# Design review: a minibinder for a chalcone isomerase family protein

The target was a chalcone isomerase family protein from Gammaproteobacteria, possibly a single domain of it. Its site combined strands, exposed loops and neighboring helices, and the binder was an 80-residue, three-helix protein. All structures and changes in binding came from computation, not measurement.

Target sequence: MALLILTTARAYASPTEQLEPVGSTTLKVMFWTIYDSTLYTNNGEYQGIEPGLALRINYRRNIKRAQLISATRDQWQELDVYDPSFSESWLQELEALLPNIKRGDSITLLIEGDMSATFFHNEKPLGRLRDARFTESFLAIWLAENSAYPKLRNQLLGLN

Starting binder: DIDPEDVKELKEEGREKVEKIKEEAGGDPEEFRFLVMKELAEGLKEARPFAFLVPPKEIELYIEIAERLVKKAMKEMEEQ

The predicted pose of the binder on its target:
Amino acid sequence: MALLILTTARAYASPTEQLEPVGSTTLKVMFWTIYDSTLYTNNGEYQGIEPGLALRINYRRNIKRAQLISATRDQWQELDVYDPSFSESWLQELEALLPNIKRGDSITLLIEGDMSATFFHNEKPLGRLRDARFTESFLAIWLAENSAYPKLRNQLLGLN
Amino acid sequence: DIDPEDVKELKEEGREKVEKIKEEAGGDPEEFRFLVMKELAEGLKEARPFAFLVPPKEIELYIEIAERLVKKAMKEMEEQ
């Protein structure tokens, strides 16, 4: 009789597997969907930017790394959270971490217990930025009250 | 410089979208115009000229492709 030892892959875990969806949204430009996105929290309710919150973005277009970085800088400037003392260093870390996006790829950000942000590409970890100010500034792009995209924000928060 | 394969995919996806709208409109030019305007308005209401992931030169390309596809579809429906 053969003894079967199950060494199951465990925590290749999807970063959102243990989380609950809060809301979903779609960013469109004219006829084209750029991405769809879902916000997750531990209990399915948004209570602020805190550990256990995750944002998953499913891209529907190829996006160059440079465009991800440029868009992030532009949004931080528009939100008035750009700080030349810190923001360019964070953009350099993002540039080293993020891939060029192919249509069909996902990027997920998960807030860790220490408020650091772990990024995932197609559910595989890319790296971690260990600065709560980065995490808050980056997620402000979608979640701040003065977001440039208030309809997208409301849909992510489940308010529609 | 936009990758030619991205441009090709954009045109194909736009063509498919416009064709679906034509089908929803039942080939009626007035219904098609309404549905196109609704689709474009929904896609632009939350987007500024620079969706934060699409550079300005690519937005110009989106506009050019959309205009061409819509004009072609309208002309086809008028001519039967």

At the start, the binder's helices surrounded target Met30, Phe31 and Trp32, while the loop after helix 2 reached target Ile34, Tyr35 and Ala71. Every mutation below was made in the binder and judged against the parent sequence, the best design up to that point.

## Lys17 to Asp, Tyr62 to Met

These mutations left a weaker predicted binder. Asp17, in helix 1, still lay against target Phe31. In helix 3, Met62 kept target Trp32 and reached Met30, but gave up the tyrosine's contacts with Val29 and Ile34.

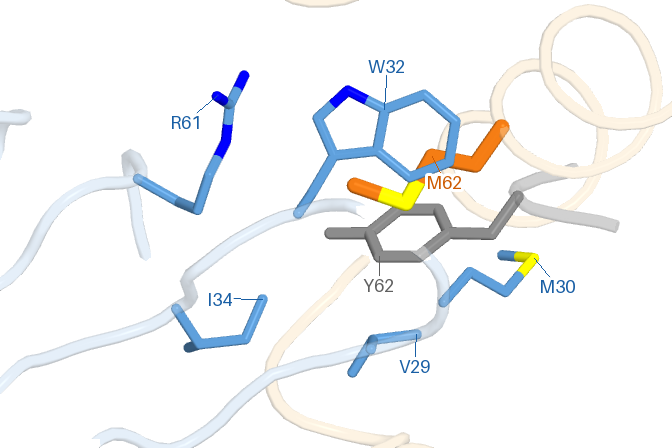
Tyr62 to Met near target Val29, Met30, Trp32 and Ile34, with the old side chain gray, the new one orange and target residues blue. The close-ups each come from a single predicted structure, whose polar contacts are dashed; a bond that most other predictions lack is treated as absent in the text.

## Leu10 to Met, Glu39 to Gln, Ile63 to Gln

The predicted outcome was a loss of affinity. Met10, in helix 1, kept the backbone hydrogen bond to target Trp32 but lost leucine's packing against Trp32 and Arg61. Both glutamines retained their positions' contacts, although Gln63 put a polar group against nonpolar target Met30.

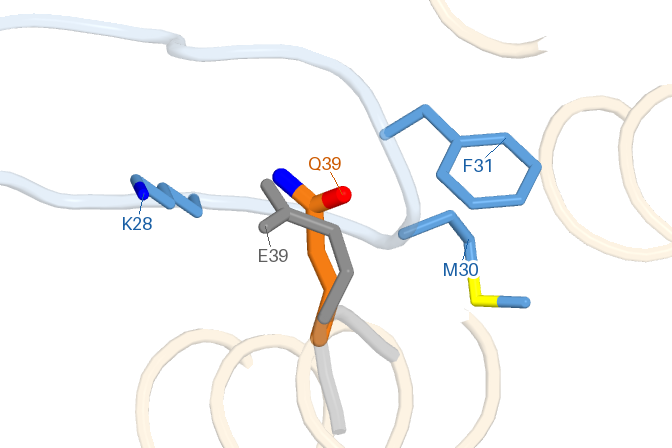
Glu39 to Gln beside target Lys28, Met30 and Phe31.

## Arg48 to Phe, Phe52 to Leu, Leu53 to Pro

Modelling suggested that this mutant hindered recognition. Loop residues 52 and 53 left a patch around target Tyr35 and Ala71, settling instead on Leu27, Val29, Ile34 and Ile63. A backbone hydrogen bond to target Tyr149 disappeared, and Phe48 found no lasting partner.

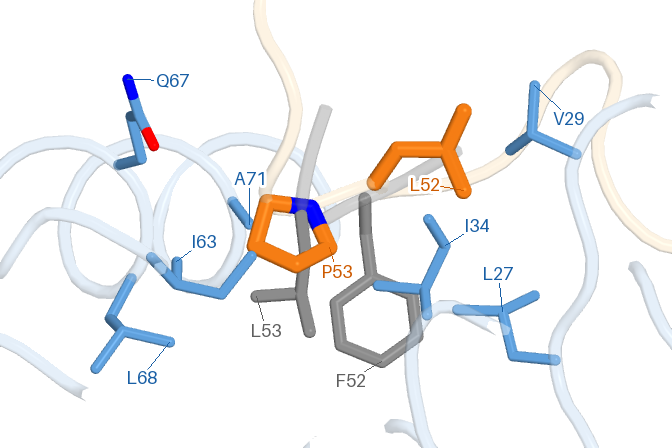
Leu53 to Pro and Phe52 to Leu near target Leu27, Val29, Ile34 and Ile63.

## Glu39 to Arg, Leu40 to Ile

The modelled complex was likely looser than with the parent sequence. In helix 2, Ile40 preserved contact with target Met30 and Phe31, but Arg39 left Phe31. Its positive charge may have been poorly suited to nearby target Lys28.

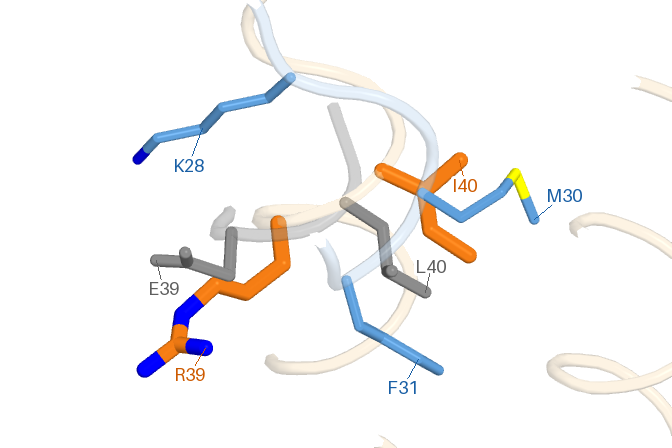
Leu40 to Ile and Glu39 to Arg beside target Lys28, Met30 and Phe31.

## Phe52 to Trp, Pro55 to Asn, Tyr62 to Glu

In the model, this variant seemed a far weaker binder. It could not be placed reliably, so its contacts were unknown. Replacing Tyr62's ring with a charge beside target Val29, Trp32 and Ile34 was one plausible cost.

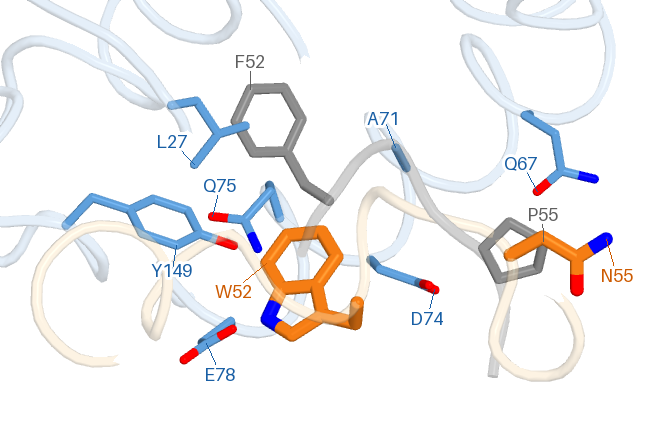
Phe52 to Trp and Pro55 to Asn, overlaid on the earlier pose near target Gln67, Ala71 and Tyr149.

## Asp6 to Phe, Leu10 to Val, Glu13 to Asp

These helix 1 mutations left a much weaker predicted binder. Phe6 lost the hydrogen bond to target Asn62, and Val10 no longer reached Arg61. The shorter Asp13 traded salt bridges with target Arg61 and Arg103 for a hydrogen bond to Trp32.

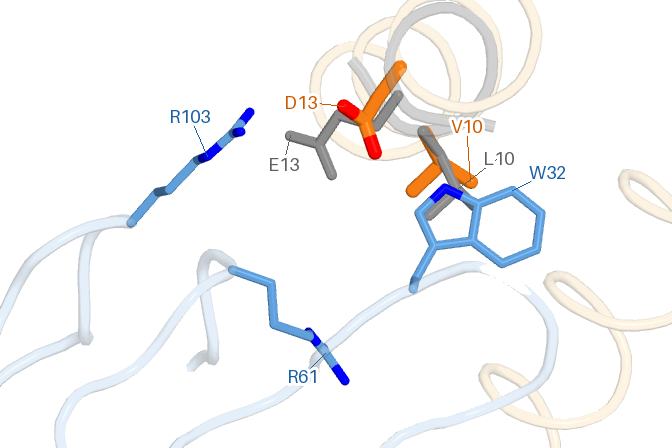
Glu13 to Asp and Leu10 to Val near target Trp32, Arg61 and Arg103.

## Val36 to Leu, Ile65 to Ala

A large loss of affinity was predicted, with no dependable pose. Val36 had touched target Phe31, and Ile65, in helix 3, had rested on Trp32. Alanine may have left that indole ring poorly covered.

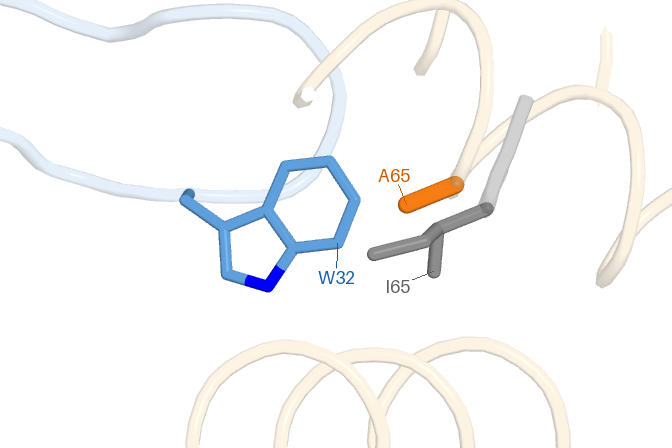
Ile65 to Ala beside target Trp32.

## Glu46 to Ile, Pro49 to His, Phe52 to Gly

Modelling suggested that this mutant enhanced recognition, and it became the parent sequence. Ile46 packed against target Leu27 and Tyr149, whereas glutamate had only grazed the surface. His49 met target Tyr149 and made a backbone hydrogen bond to Gln75, where proline had made no stable contact. These helix 2 gains perhaps outweighed the extensive packing lost with Phe52, although no mutation was tested alone.

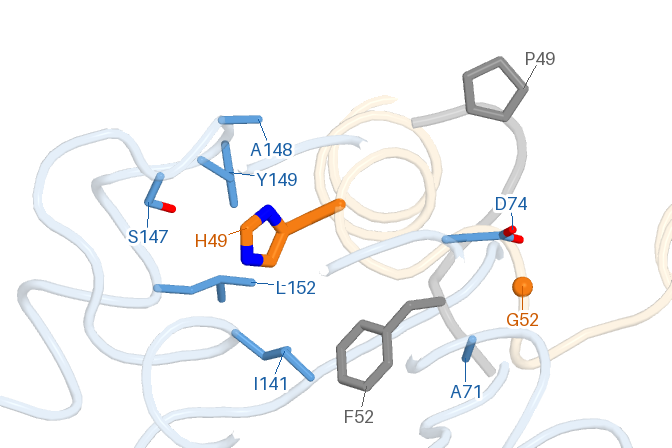
Phe52 to Gly and Pro49 to His near target Ala71, Asp74 and Tyr149.

## Gly52 to His, Leu53 to Tyr, Pro55 to Tyr

The predicted complex was much looser. The enlarged loop gained hydrogen bonds to target Gln67 and Asp74, but the binder shifted, and helix 1 lost its bonds to target Asn62 and Trp32. The extra bulk may have displaced it.

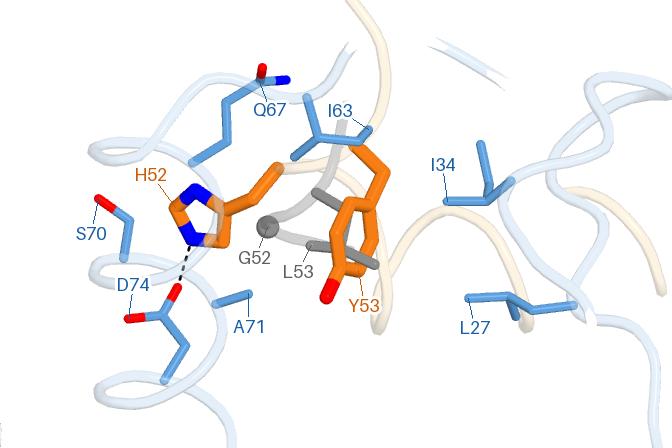
Leu53 to Tyr and Gly52 to His near target Ile34, Gln67, Ala71 and Asp74.

## His49 to Phe, Tyr62 to Arg

This variant appeared far weaker in the model, although Phe49 added packing on target Gln75, Glu78 and Ala148. Arg62 hydrogen-bonded to target Val29's backbone but brought a positive charge close to Arg61, a possible source of repulsion.

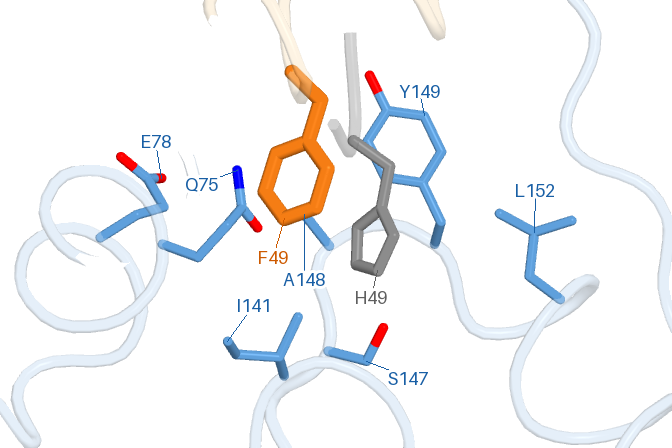
His49 to Phe near target Gln75, Glu78, Ala148 and Tyr149.

## Val36 to Ala, Leu53 to Ile, Tyr62 to Met

These mutations left an about equally good predicted binder, and the parent sequence stayed. Ala36 nearly lost target Phe31, while Ile53 moved from Leu68 and Ala71 to Tyr35 and Ile63. Met62 exchanged target Val29 for Met30 and Arg61. Gains and losses may have cancelled.

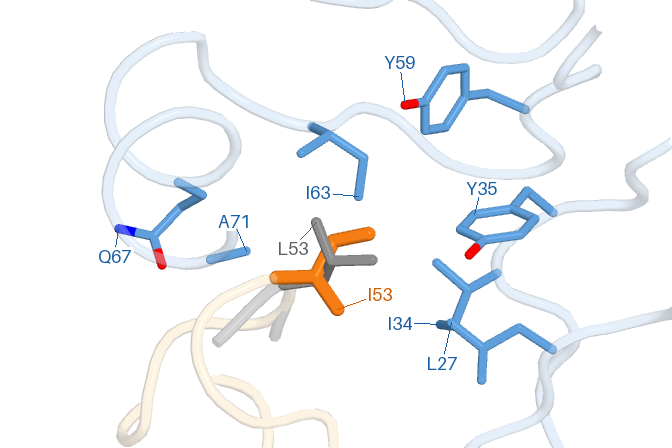
Leu53 to Ile near target Tyr35, Ile63 and Ala71.

## Glu13 to Asp, Glu39 to Leu, Val54 to Ile

Little change in affinity was predicted, so none was kept. Asp13 retained the salt bridge to target Arg103 but not Arg61, and Leu39 traded its bridge to Lys28 for packing on Met30. Ile54 extended the loop's contact from target Ile34 to Val29, perhaps compensating.

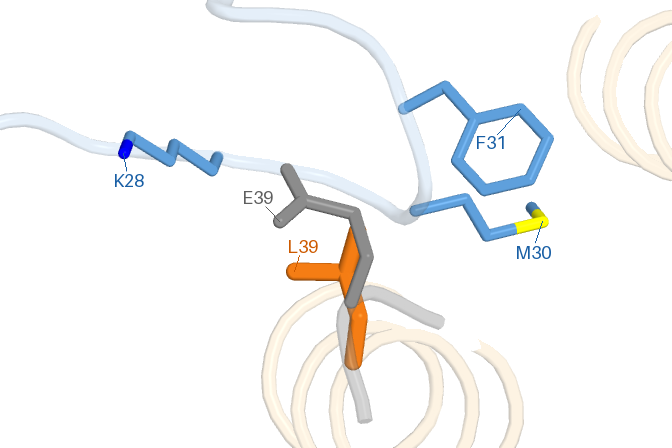
Glu39 to Leu beside target Lys28, Met30 and Phe31.

## Asp6 to Ala, Lys17 to Asp, Leu53 to Tyr

Modelling suggested severely hindered recognition. Asp17 turned a like-charge pairing with target Lys28 into a salt bridge, and Tyr53 touched more residues than leucine had. However, Ala6 could not hydrogen-bond to target Asn62, and binder Val54 lost target Ile34, possibly because tyrosine crowded the loop.

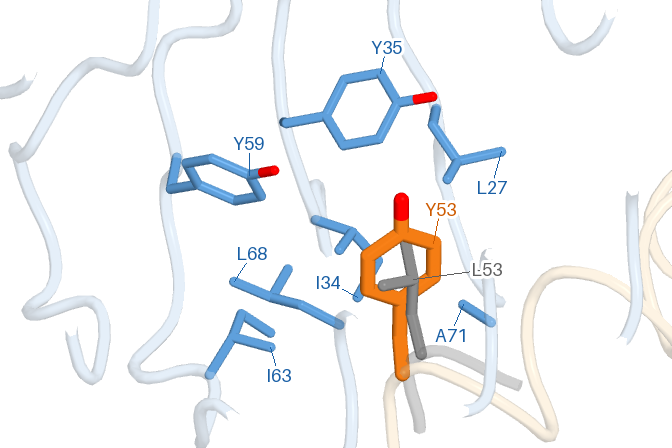
Leu53 to Tyr among target Leu27, Ile34, Tyr35, Leu68 and Ala71.

## Glu39 to Asp, Leu40 to Arg

The modelled complex was likely looser. Asp39 lost both the salt bridge to target Lys28 and contact with Phe31, presumably lacking the reach. Arg40 kept target Met30 but also left Phe31, further uncovering that ring.

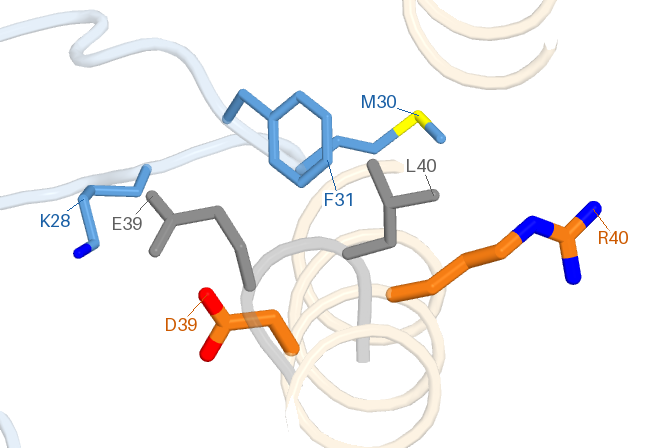
Glu39 to Asp and Leu40 to Arg beside target Lys28, Met30 and Phe31.

## Glu13 to Ile, Ile46 to Leu

This variant seemed a far weaker binder when modelled. Ile13 touched target Phe31 but could not pair with Arg61 or Arg103, and Leu46 kept Tyr149 while losing Leu27. The pose moved, breaking helix 1's hydrogen bonds to target Asn62 and Trp32. The acid may have helped hold that helix in place.

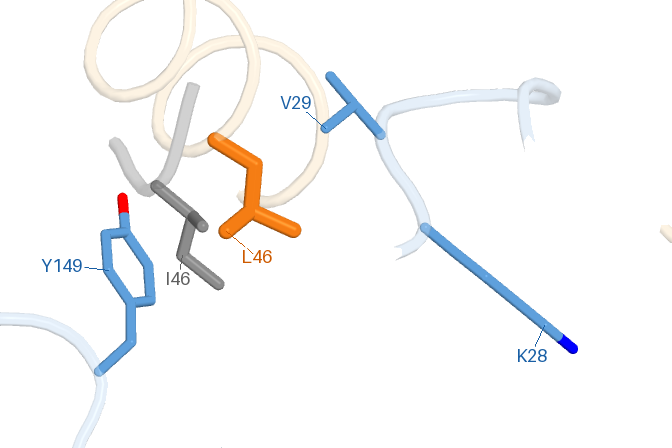
Ile46 to Leu near target Lys28, Val29 and Tyr149, with the old binder overlaid on the new pose.

## Val36 to Leu, Lys45 to Met, Val70 to Ile

These mutations left predicted binding about equal and were not retained. Leu36 and Ile70 still touched target Phe31, while Met45 swapped packing on Tyr149 for a backbone hydrogen bond. Leu36's tolerance here pointed toward Ile65 to Ala as the earlier pair's problem, though the parent sequence differed.

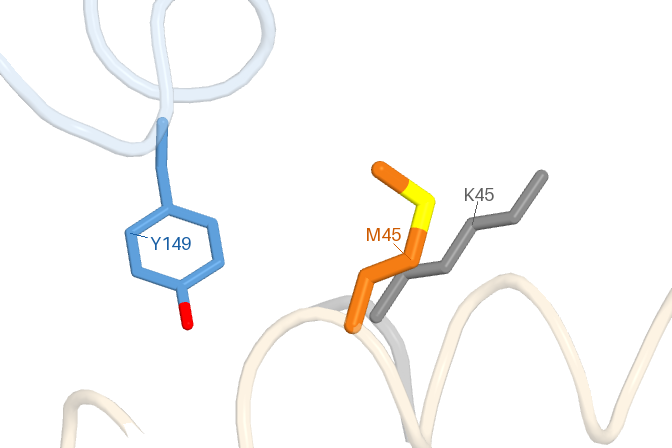
Lys45 to Met beside target Tyr149.

## Leu10 to Met, Leu53 to Ile

The predicted outcome was reduced affinity. Ile53 exchanged target Ala71 for Tyr35 and Ile63, while Met10 again lost packing on Trp32 and Arg61. Since Ile53 had appeared in a neutral mutant, Met10 was the likelier cause.

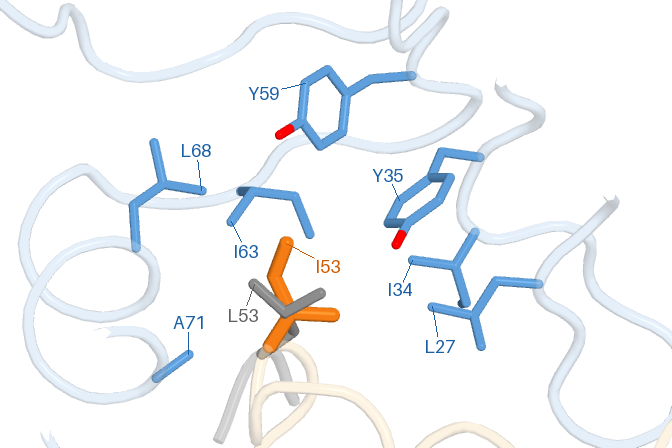
Leu53 to Ile near target Tyr35, Ile63, Leu68 and Ala71.

## Val54 to Ile, Tyr62 to Met

Modelling suggested enhanced recognition, and this mutant became the parent sequence. Met62 released target Val29 and packed on Met30, Trp32 and Arg61, while the larger Ile54 covered Val29 as well as Ile34. Neither had brought a predicted gain in other combinations, so they may have been complementary, with one covering what the other vacated.

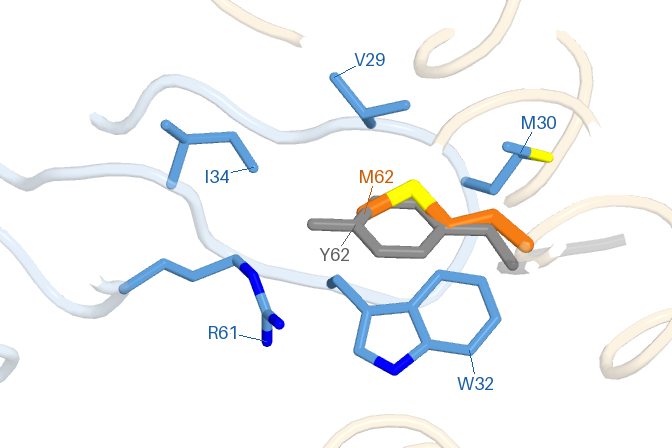
Tyr62 to Met among target Val29, Met30, Trp32 and Arg61.

## Leu40 to Ile, Gly52 to Ser

The modelled complex was likely no different, and the parent sequence stayed. Ser52 hydrogen-bonded to target Asp74 and packed on Ser70 and Ala71, which glycine had only brushed. Ile40 kept target Phe31 but lost Met30, perhaps offsetting that gain.

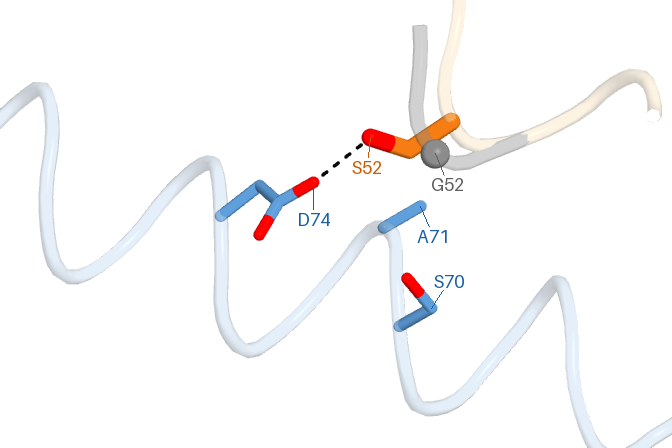
Gly52 to Ser beside target Ser70, Ala71 and Asp74.

## The final design

The best design carried Glu46 to Ile, Pro49 to His, Phe52 to Gly, Val54 to Ile and Tyr62 to Met. It was predicted to bind far better than the start, with a confidently modelled interface.

Final binder: DIDPEDVKELKEEGREKVEKIKEEAGGDPEEFRFLVMKELAEGLKIARHFAGLIPPKEIELMIEIAERLVKKAMKEMEEQ

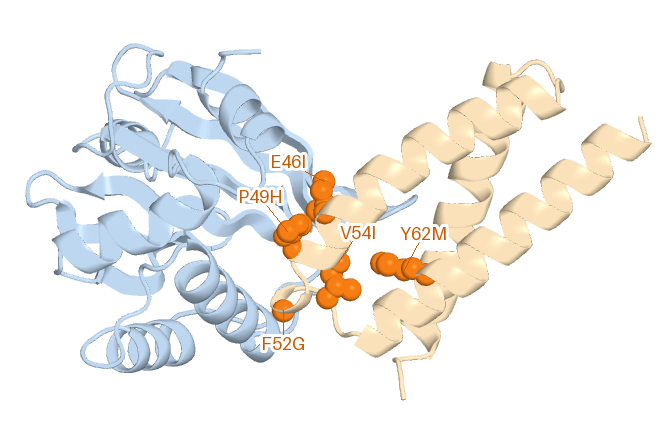
The final complex, with the target pale blue, the binder pale orange and side chains that differ from the start as orange spheres.

## What this target wanted

The predictions favored a largely nonpolar cradle for target Met30, Phe31 and Trp32, built from binder Leu10, Val18, Leu40, Met62, Ile63, Ile65, Ala66 and Val70. They favored Ile54 together with Met62 along the adjoining strands, and Ile46 and His49 toward target Leu27 and Tyr149, combined with a small residue at 52.

Around this core, the favored polar contacts joined binder Asp6 to target Asn62, Glu13 to Arg61 and Arg103, and Glu39 to Lys28, although Asp13 and Leu39 were tolerated in one combination.

Predicted binding fell in every mutant that replaced Asp6 or Leu10, shrank Ile65, put a charge at 40 or 62, or placed tyrosine at 53. Because mutations came in groups, these cautions were inferences. Added contacts did not reliably help, particularly when helix 1 lost its hydrogen bonds to the target.